The target was the UPF0102 protein HKN65_07290 from Gammaproteobacteria.

Target sequence: MARRSTGAVGRRAERLACRYLEARGLRPVAQNFRRRGGEIDLLMLEDACLVVVEVRYRKSSAFIDPELTVDRHKQRRLVRTAALFLARHRHFAGHAMRFDVVSIEGHDKPRVRWIRDAFRPDDSKL

Starting nanobody, numbered sequentially along the chain: EVQLVESGGGLVQPGGSLRLSCAASGRTSSINFVGWFRQAPGQEREFVALIFWSDGSADYSDSAKGRFTISRDNAKNTVYLQMNSLKPEDTGVYFCAASTLDANEDDYWGQGTQVTVSS

Structure prediction before any mutation:
Amino acid sequence: MARRSTGAVGRRAERLACRYLEARGLRPVAQNFRRRGGEIDLLMLEDACLVVVEVRYRKSSAFIDPELTVDRHKQRRLVRTAALFLARHRHFAGHAMRFDVVSIEGHDKPRVRWIRDAFRPDDSKL
Amino acid sequence: EVQLVESGGGLVQPGGSLRLSCAASGRTSSINFVGWFRQAPGQEREFVALIFWSDGSADYSDSAKGRFTISRDNAKNTVYLQMNSLKPEDTGVYFCAASTLDANEDDYWGQGTQVTVSS
């Protein structure tokens, strides 16, 4: 199970993710948006697309399965929280939206994995 | 806290040009980006353009592309919207808004400047 840390380790992981994405042409829009029932770690802009970024950190010495997917409950929370962000920050109401994951493993020489378009809202499954 | 004051609005004929200014004061070092919105009577505010404070990269709505240019002068803490080839549908109150990187901080809004495009 991936864990989000709110302490110094979590803030470091979020800074690393942000710098990694900036180096690849994305611009930071906002950080650490928090509402009842959800939070968003990073929001980035890539062209005309608002990218919601979930940041995950794993200590490299632990035996932990890599989680590259976002479960359905977390997906619904992220989509709802993103809608609240758009209602509060109207600059992006007409932008396309994408949900990515950035996974950071290790501390001293972290390995970064970027999963573009990790899930899509409004999947018609039922 | 950030304060924003718009200016440069007015009456102009179709096909004309206007340059709007948004002067920022207060904690201007906290600004991440500044945007322009417009609001016609009975309509919701509509995004027009934004510019990132640090590097001047910009993003435009479909209706603004090709006719409007957003720019900044960081020495004056001012953002500009150059509006060319104005049409009657561009009529409205134009607002600037500033955002910080802290998503939990509300955006800062100016009071608006009227733009009227009419013959």
């Amino acid at each position: 199970m991936a864990r989000r840390s709110t302490g110094a380790v979590g803030r470091r992981a979020e800074r690393l993710a942000c710098r990694y994405l900036e180096a690849r042409g994305l611009r930071p829009v906002a950080q650490n948006f928090r509402r009842r029932g959800g939070e968003i770690d990073l929001l980035m802009l890539e062209d005309a697309c608002l990218v919601v970024v979930e940041v995950r950190y794993r200590k490299s010495s632990a035996f932990i399965d890599p989680e590259l997917t976002v479960d359905r409950h977390k997906q619904r929370r992220l989509v709802r929280t993103a809608a609240l962000f758009l209602a509060r920050h109207r600059h992006f109401a007409g932008h396309a939206m994408r949900f990515d994951v950035v996974s950071i493993e290790g501390h001293d020489k972290p390995r970064v994995r970027w999963i573009r378009d990790a899930f899509r809202p409004d999947d018609s499954k039922l | 806290e950030v304060q924003l004051v718009e200016s440069g609005g007015g009456l102009v004929q179709p096909g004309g040009s206007l340059r709007l200014s948004c002067a920022a004061s207060g904690r201007t070092s906290s600004i991440n980006f500044v945007g322009w919105f417009r609001q016609a009577p009975g309509q919701e505010r509509e995004f027009v353009a934004l510019i990132f404070w640090s590097d001047g990269s910009a993003d435009y709505s479909d209706s603004a592309k090709g006719r409007f240019t957003i720019s900044r002068d960081n020495a004056k803490n001012t953002v500009y919207l150059q509006m060319n080839s104005l049409k009657p549908e561009d009529t409205g109150v134009y607002f600037c808004a500033a955002s910080t990187l802290d998503a939990n901080e509300d955006d800062y809004w100016g009071q608006g400047t009227q733009v009227t495009v009419s013959s």

Every structure and binding outcome described here was computed, and none came from an experiment.

The first step was F33→H in the binder's CDR1, where the phenylalanine rested against the target's V29, H91 and F92. Predicted affinity rose, and the variant became the parent sequence. Histidine kept those partners, while the binder's G35 gained a backbone hydrogen bond to H91 and its N32 lost one to V29. The smaller, more polar ring may have let neighboring residues settle more favorably.

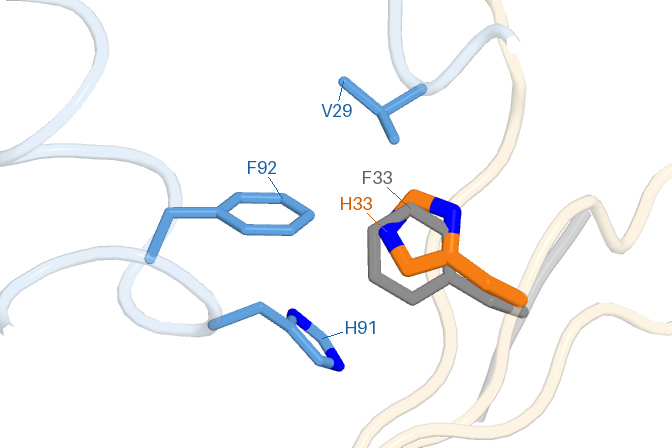
F33→H beside target V29, H91 and F92, with the old side chain in gray, the new one in orange and target residues in blue. These views use one predicted model apiece and draw its polar contacts as dashes; the text goes by what most predictions agree on, which may be fewer bonds.

In CDR2, F52→I replaced a ring that lay against the target's R27, V29 and L45. Predicted affinity was essentially unchanged, and the parent sequence stayed. Isoleucine only grazed V29 and L45, which suggested that the ring's broader contact contributed little.

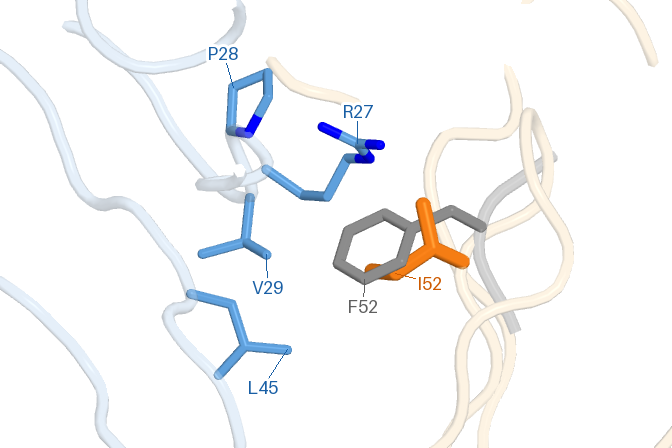
F52→I with target R27, P28, V29 and L45.

N104→Y altered a CDR3 residue that hydrogen-bonded to the backbone of the target's N32 and R34 and, through its own backbone, to R88. The variant was predicted to bind far more weakly and was dropped. No reliable pose emerged. A bulky phenol probably could not reproduce the bonds of the compact amide.

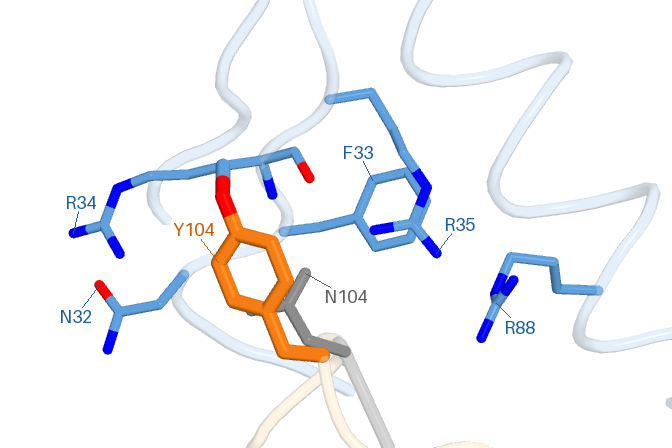
N104→Y with target N32, F33, R34, R35 and R88.

H33→Y revisited the binder position that contacted the target's V29, H91 and F92. Predicted affinity fell, so histidine stayed. Tyrosine reached the same partners, but the binder's F52 and L101 lost touch with V29. As with phenylalanine, a larger ring seemed to suit the surrounding packing less well.

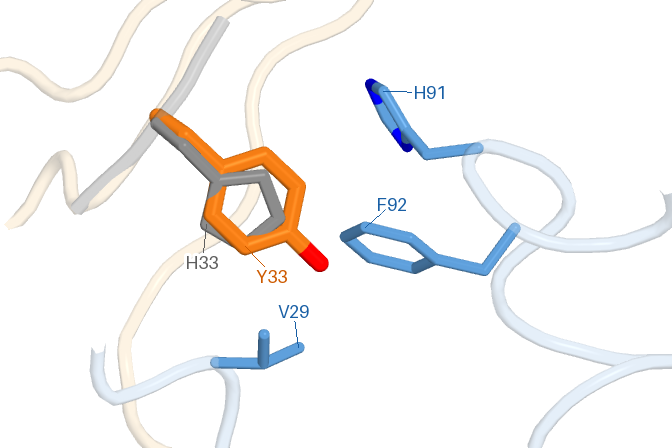
H33→Y with target V29, H91 and F92.

D106→Y exchanged the CDR3 aspartate that formed a salt bridge with the target's R88. Predicted affinity decreased sharply, and the substitution was discarded. The complex could not be modelled with confidence, plausibly because a large neutral ring had displaced the arginine's charge partner.

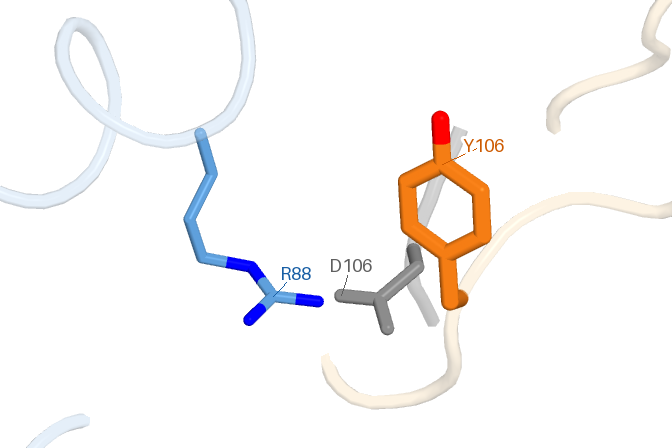
D106→Y with target R88.

The next step combined G35→S + F52→I + D55→V. In CDR1, the backbone of G35 hydrogen-bonded to the target's H91. In CDR2, F52 touched the target's R27, V29 and L45, and D55 formed a salt bridge with R27. The combination was predicted to bind more tightly and became the parent sequence.

S35 both hydrogen-bonded to H91 and nestled against it, I52 made only glancing contact, and V55 leaned on R27 without the charge pairing. Since F52→I alone had been neutral, the gain probably involved serine, valine or both, but their shares could not be separated.

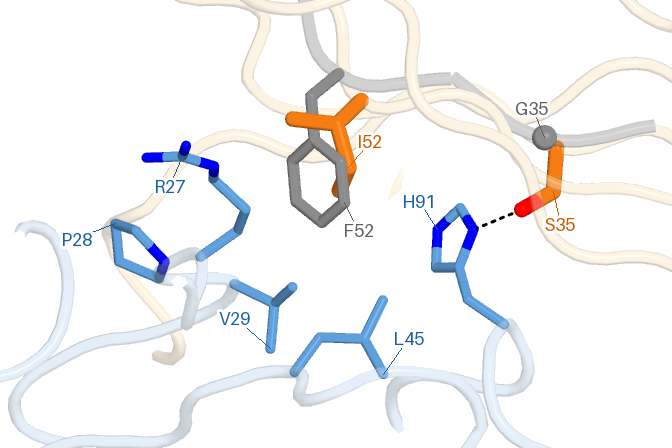
F52→I and G35→S with target R27, P28, V29, L45 and H91.

V55→I + D106→F + D107→E changed CDR2 and CDR3 together. V55 had touched the target's R27, D106 had paired with R88, and D107 had hydrogen-bonded to H89. Predicted affinity was much lower, and none of these substitutions was kept. There was no dependable pose to inspect. An aromatic ring at 106 was a likely cause, given the tyrosine result, although the other changes may have contributed.

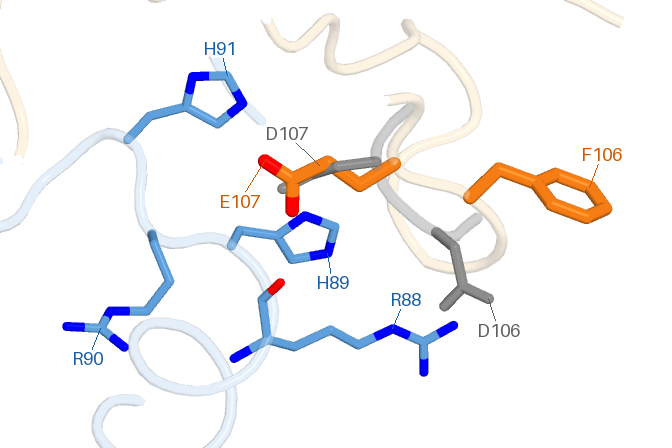
D107→E and D106→F, laid onto the parent's pose, with target R88, H89, R90 and H91.

E105→A shortened a CDR3 side chain that only brushed the target's R88 and H89. The variant was predicted to bind about as well as the parent sequence, which was retained. Alanine was just as peripheral, so this acid, unlike neighboring D106, appeared dispensable.

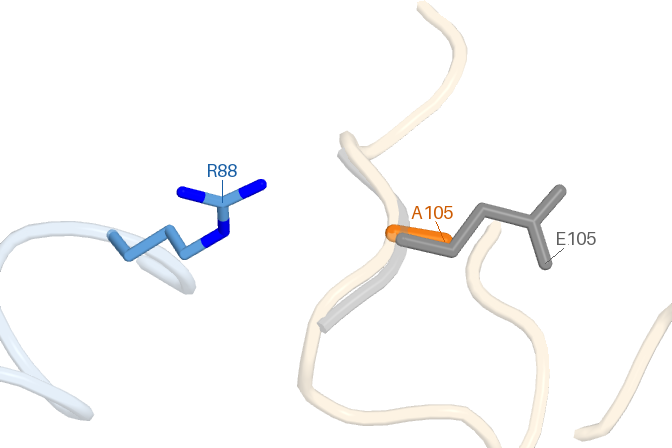
E105→A with target R88.

Back in CDR1, N32→I replaced an asparagine that hydrogen-bonded to the backbone of the target's P28. The variant was predicted to bind much worse and was set aside. It could not be placed reliably on the target. Isoleucine has no polar side-chain group and may have left that backbone without a partner.

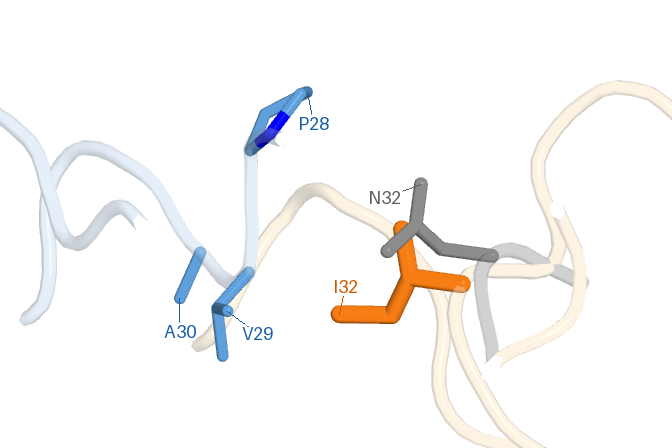
N32→I with target P28, V29 and A30.

L101→F enlarged a CDR3 residue that sat against the target's P28, V29 and Q31 and shared a backbone-to-backbone hydrogen bond with Q31. Predicted affinity fell steeply, so leucine remained. No trustworthy pose was found. The rigid ring may have been too large to let the loop lie close along this target strand.

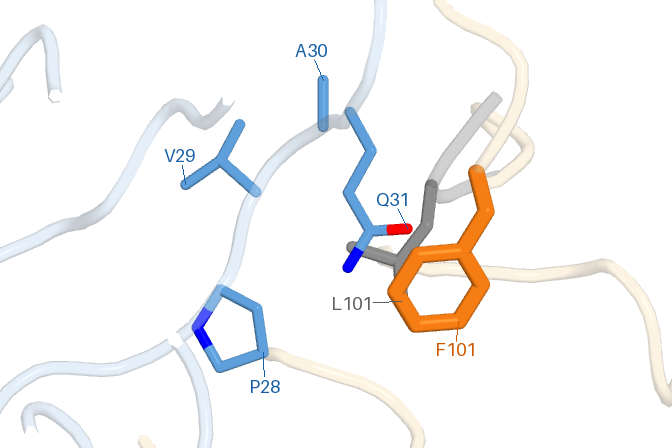
L101→F with target P28, V29, A30 and Q31.

Further along CDR3, A103→Q lengthened a residue tucked against the target's F33 and F85, with its backbone hydrogen-bonded to Q31 and H89. Predicted affinity was far lower, and alanine was kept. The model gave no convincing complex. A space suited to a methyl group probably could not take a long polar side chain.

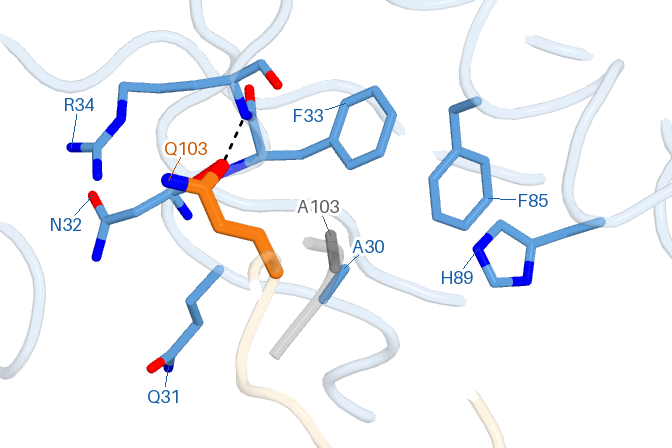
A103→Q with target A30, Q31, N32, F33, R34, F85 and H89.

S35→R replaced the CDR1 serine that touched and hydrogen-bonded to the target's H91. The variant was predicted to bind much more weakly and was not carried forward. Arginine preserved both interactions, but the binder's H33 lost contact with H91 and F92, and its framework F37 with R90. The long, charged side chain seemed to crowd its neighbors off the target loop.

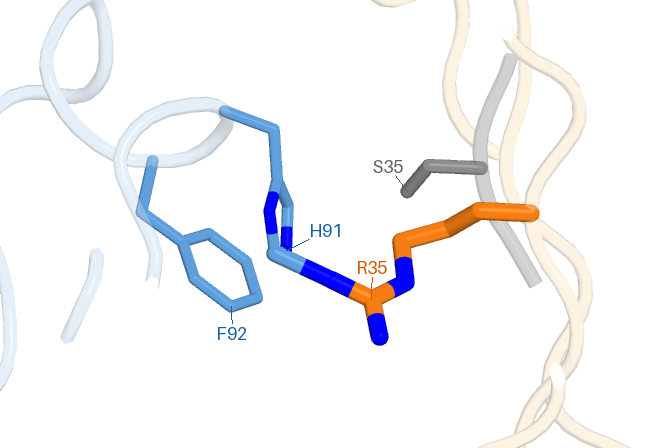
S35→R with target H91 and F92.

D59→T changed a CDR2 aspartate that hydrogen-bonded to the target's H95. Predicted affinity increased, and this became the parent sequence. Threonine kept a hydrogen bond and added packing against the target's A48 and H95, while the binder's I52 settled onto L45. A hydroxyl paired with a methyl group probably served both needs, and removing a negative charge near the target's D47 may also have helped.

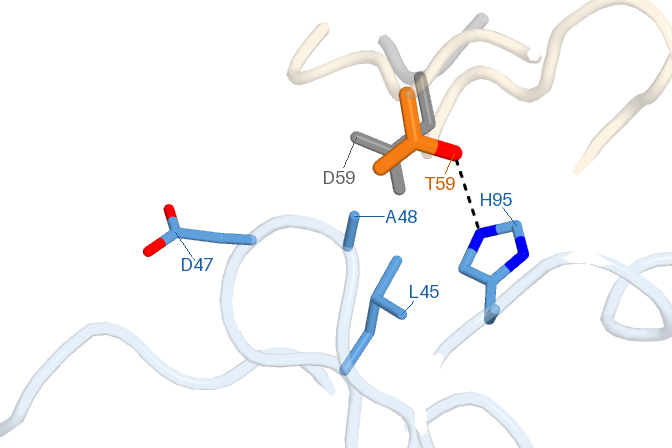
D59→T with target L45, D47, A48 and H95.

Also in CDR2, S57→R replaced a serine that scarcely reached the target's R27. Predicted affinity held about level, and the parent sequence stood. Arginine hydrogen-bonded to the backbone of the target's G25 but brought a positive charge close to R27, so the effects may have cancelled.

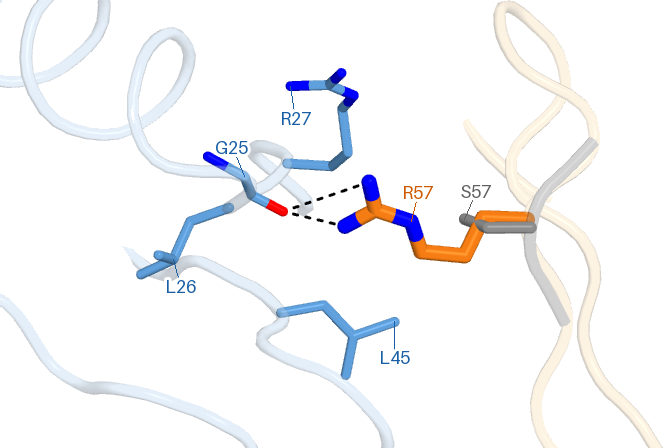
S57→R with target G25, L26, R27 and L45.

L50→Y + I52→E + A103→I altered nonpolar contacts in CDR2 and CDR3. L50 had rested on the target's H91 and F92, I52 on L45, and A103 on F33 and F85. The variant was predicted to bind far worse and was dropped. With no reliable pose, no single substitution could be blamed. Extra bulk at 103 was a suspect, as were a larger ring at 50 and a charge against L45.

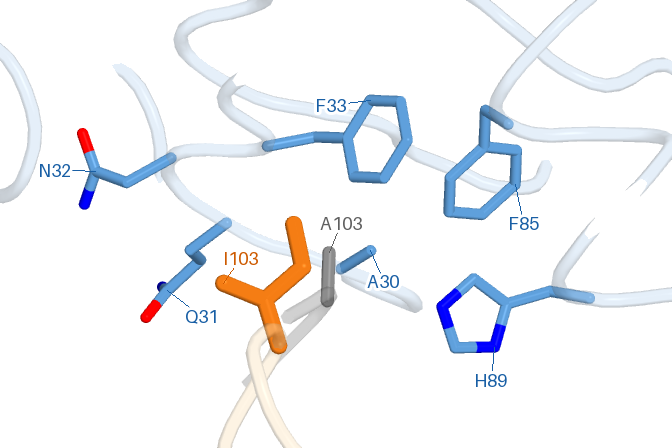
A103→I, laid onto the parent's pose, with target A30, Q31, N32, F33, F85 and H89.

A103→T made a smaller change to the alanine that lay against the target's F33 and F85 and bonded through its backbone to H89. Predicted affinity decreased greatly, and the parent sequence was retained. Threonine touched the target's A30 and F33 instead, and its backbone bond moved to R88. The binder's L101 lost its backbone bond to Q31, and N104 lost its bonds to the target's N32 and R34. Even modest extra bulk apparently shifted CDR3 off the strand.

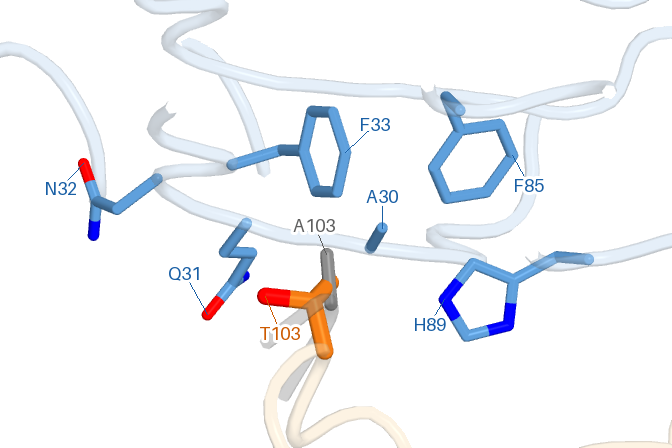
A103→T with target A30, Q31, N32, F33, F85 and H89.

The best design carried F33→H + G35→S + F52→I + D55→V + D59→T. It was predicted to bind far more tightly than the starting nanobody, with a confidently modelled interface.

Final sequence: EVQLVESGGGLVQPGGSLRLSCAASGRTSSINHVSWFRQAPGQEREFVALIIWSVGSATYSDSAKGRFTISRDNAKNTVYLQMNSLKPEDTGVYFCAASTLDANEDDYWGQGTQVTVSS

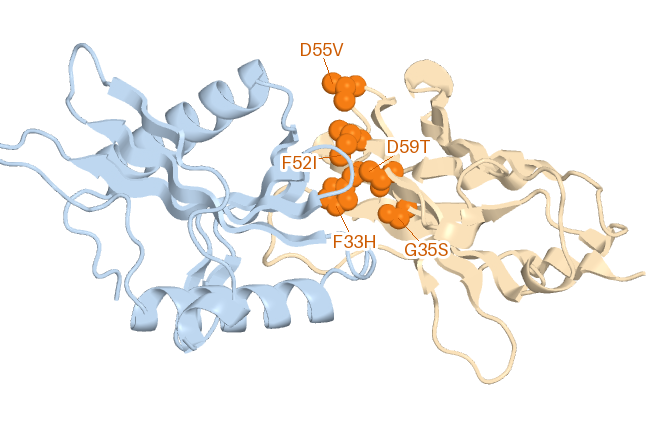
The whole final complex, with the target in pale blue, the binder in pale orange and side chains that differ from the start as orange spheres.

Overall, the predictions favored a close-fitting CDR3 along the target's P28 to R34 and against its F85, R88 and H89. That meant leucine at binder position 101, a tiny alanine at 103, asparagine at 104 for bonds to the target backbone, and aspartate at 106 opposite R88. In CDR1, they favored asparagine at 32 for the backbone of P28.

Around the target's H91, F92 and H95, the predictions preferred compact side chains able to both pack and hydrogen-bond: histidine at 33, serine at 35 and threonine at 59. The binder's F37, F47 and L50 also covered this patch, and D107 bonded to H89, though none was tested alone. Positions 52, 57 and 105 tolerated the substitutions tried there, and the salt bridge from 55 to R27 appeared unnecessary. The changes to avoid, by these predictions, were added bulk at 33, 35, 101 or 103 and hydrophobic or aromatic replacements for the polar groups at 32, 104 or 106.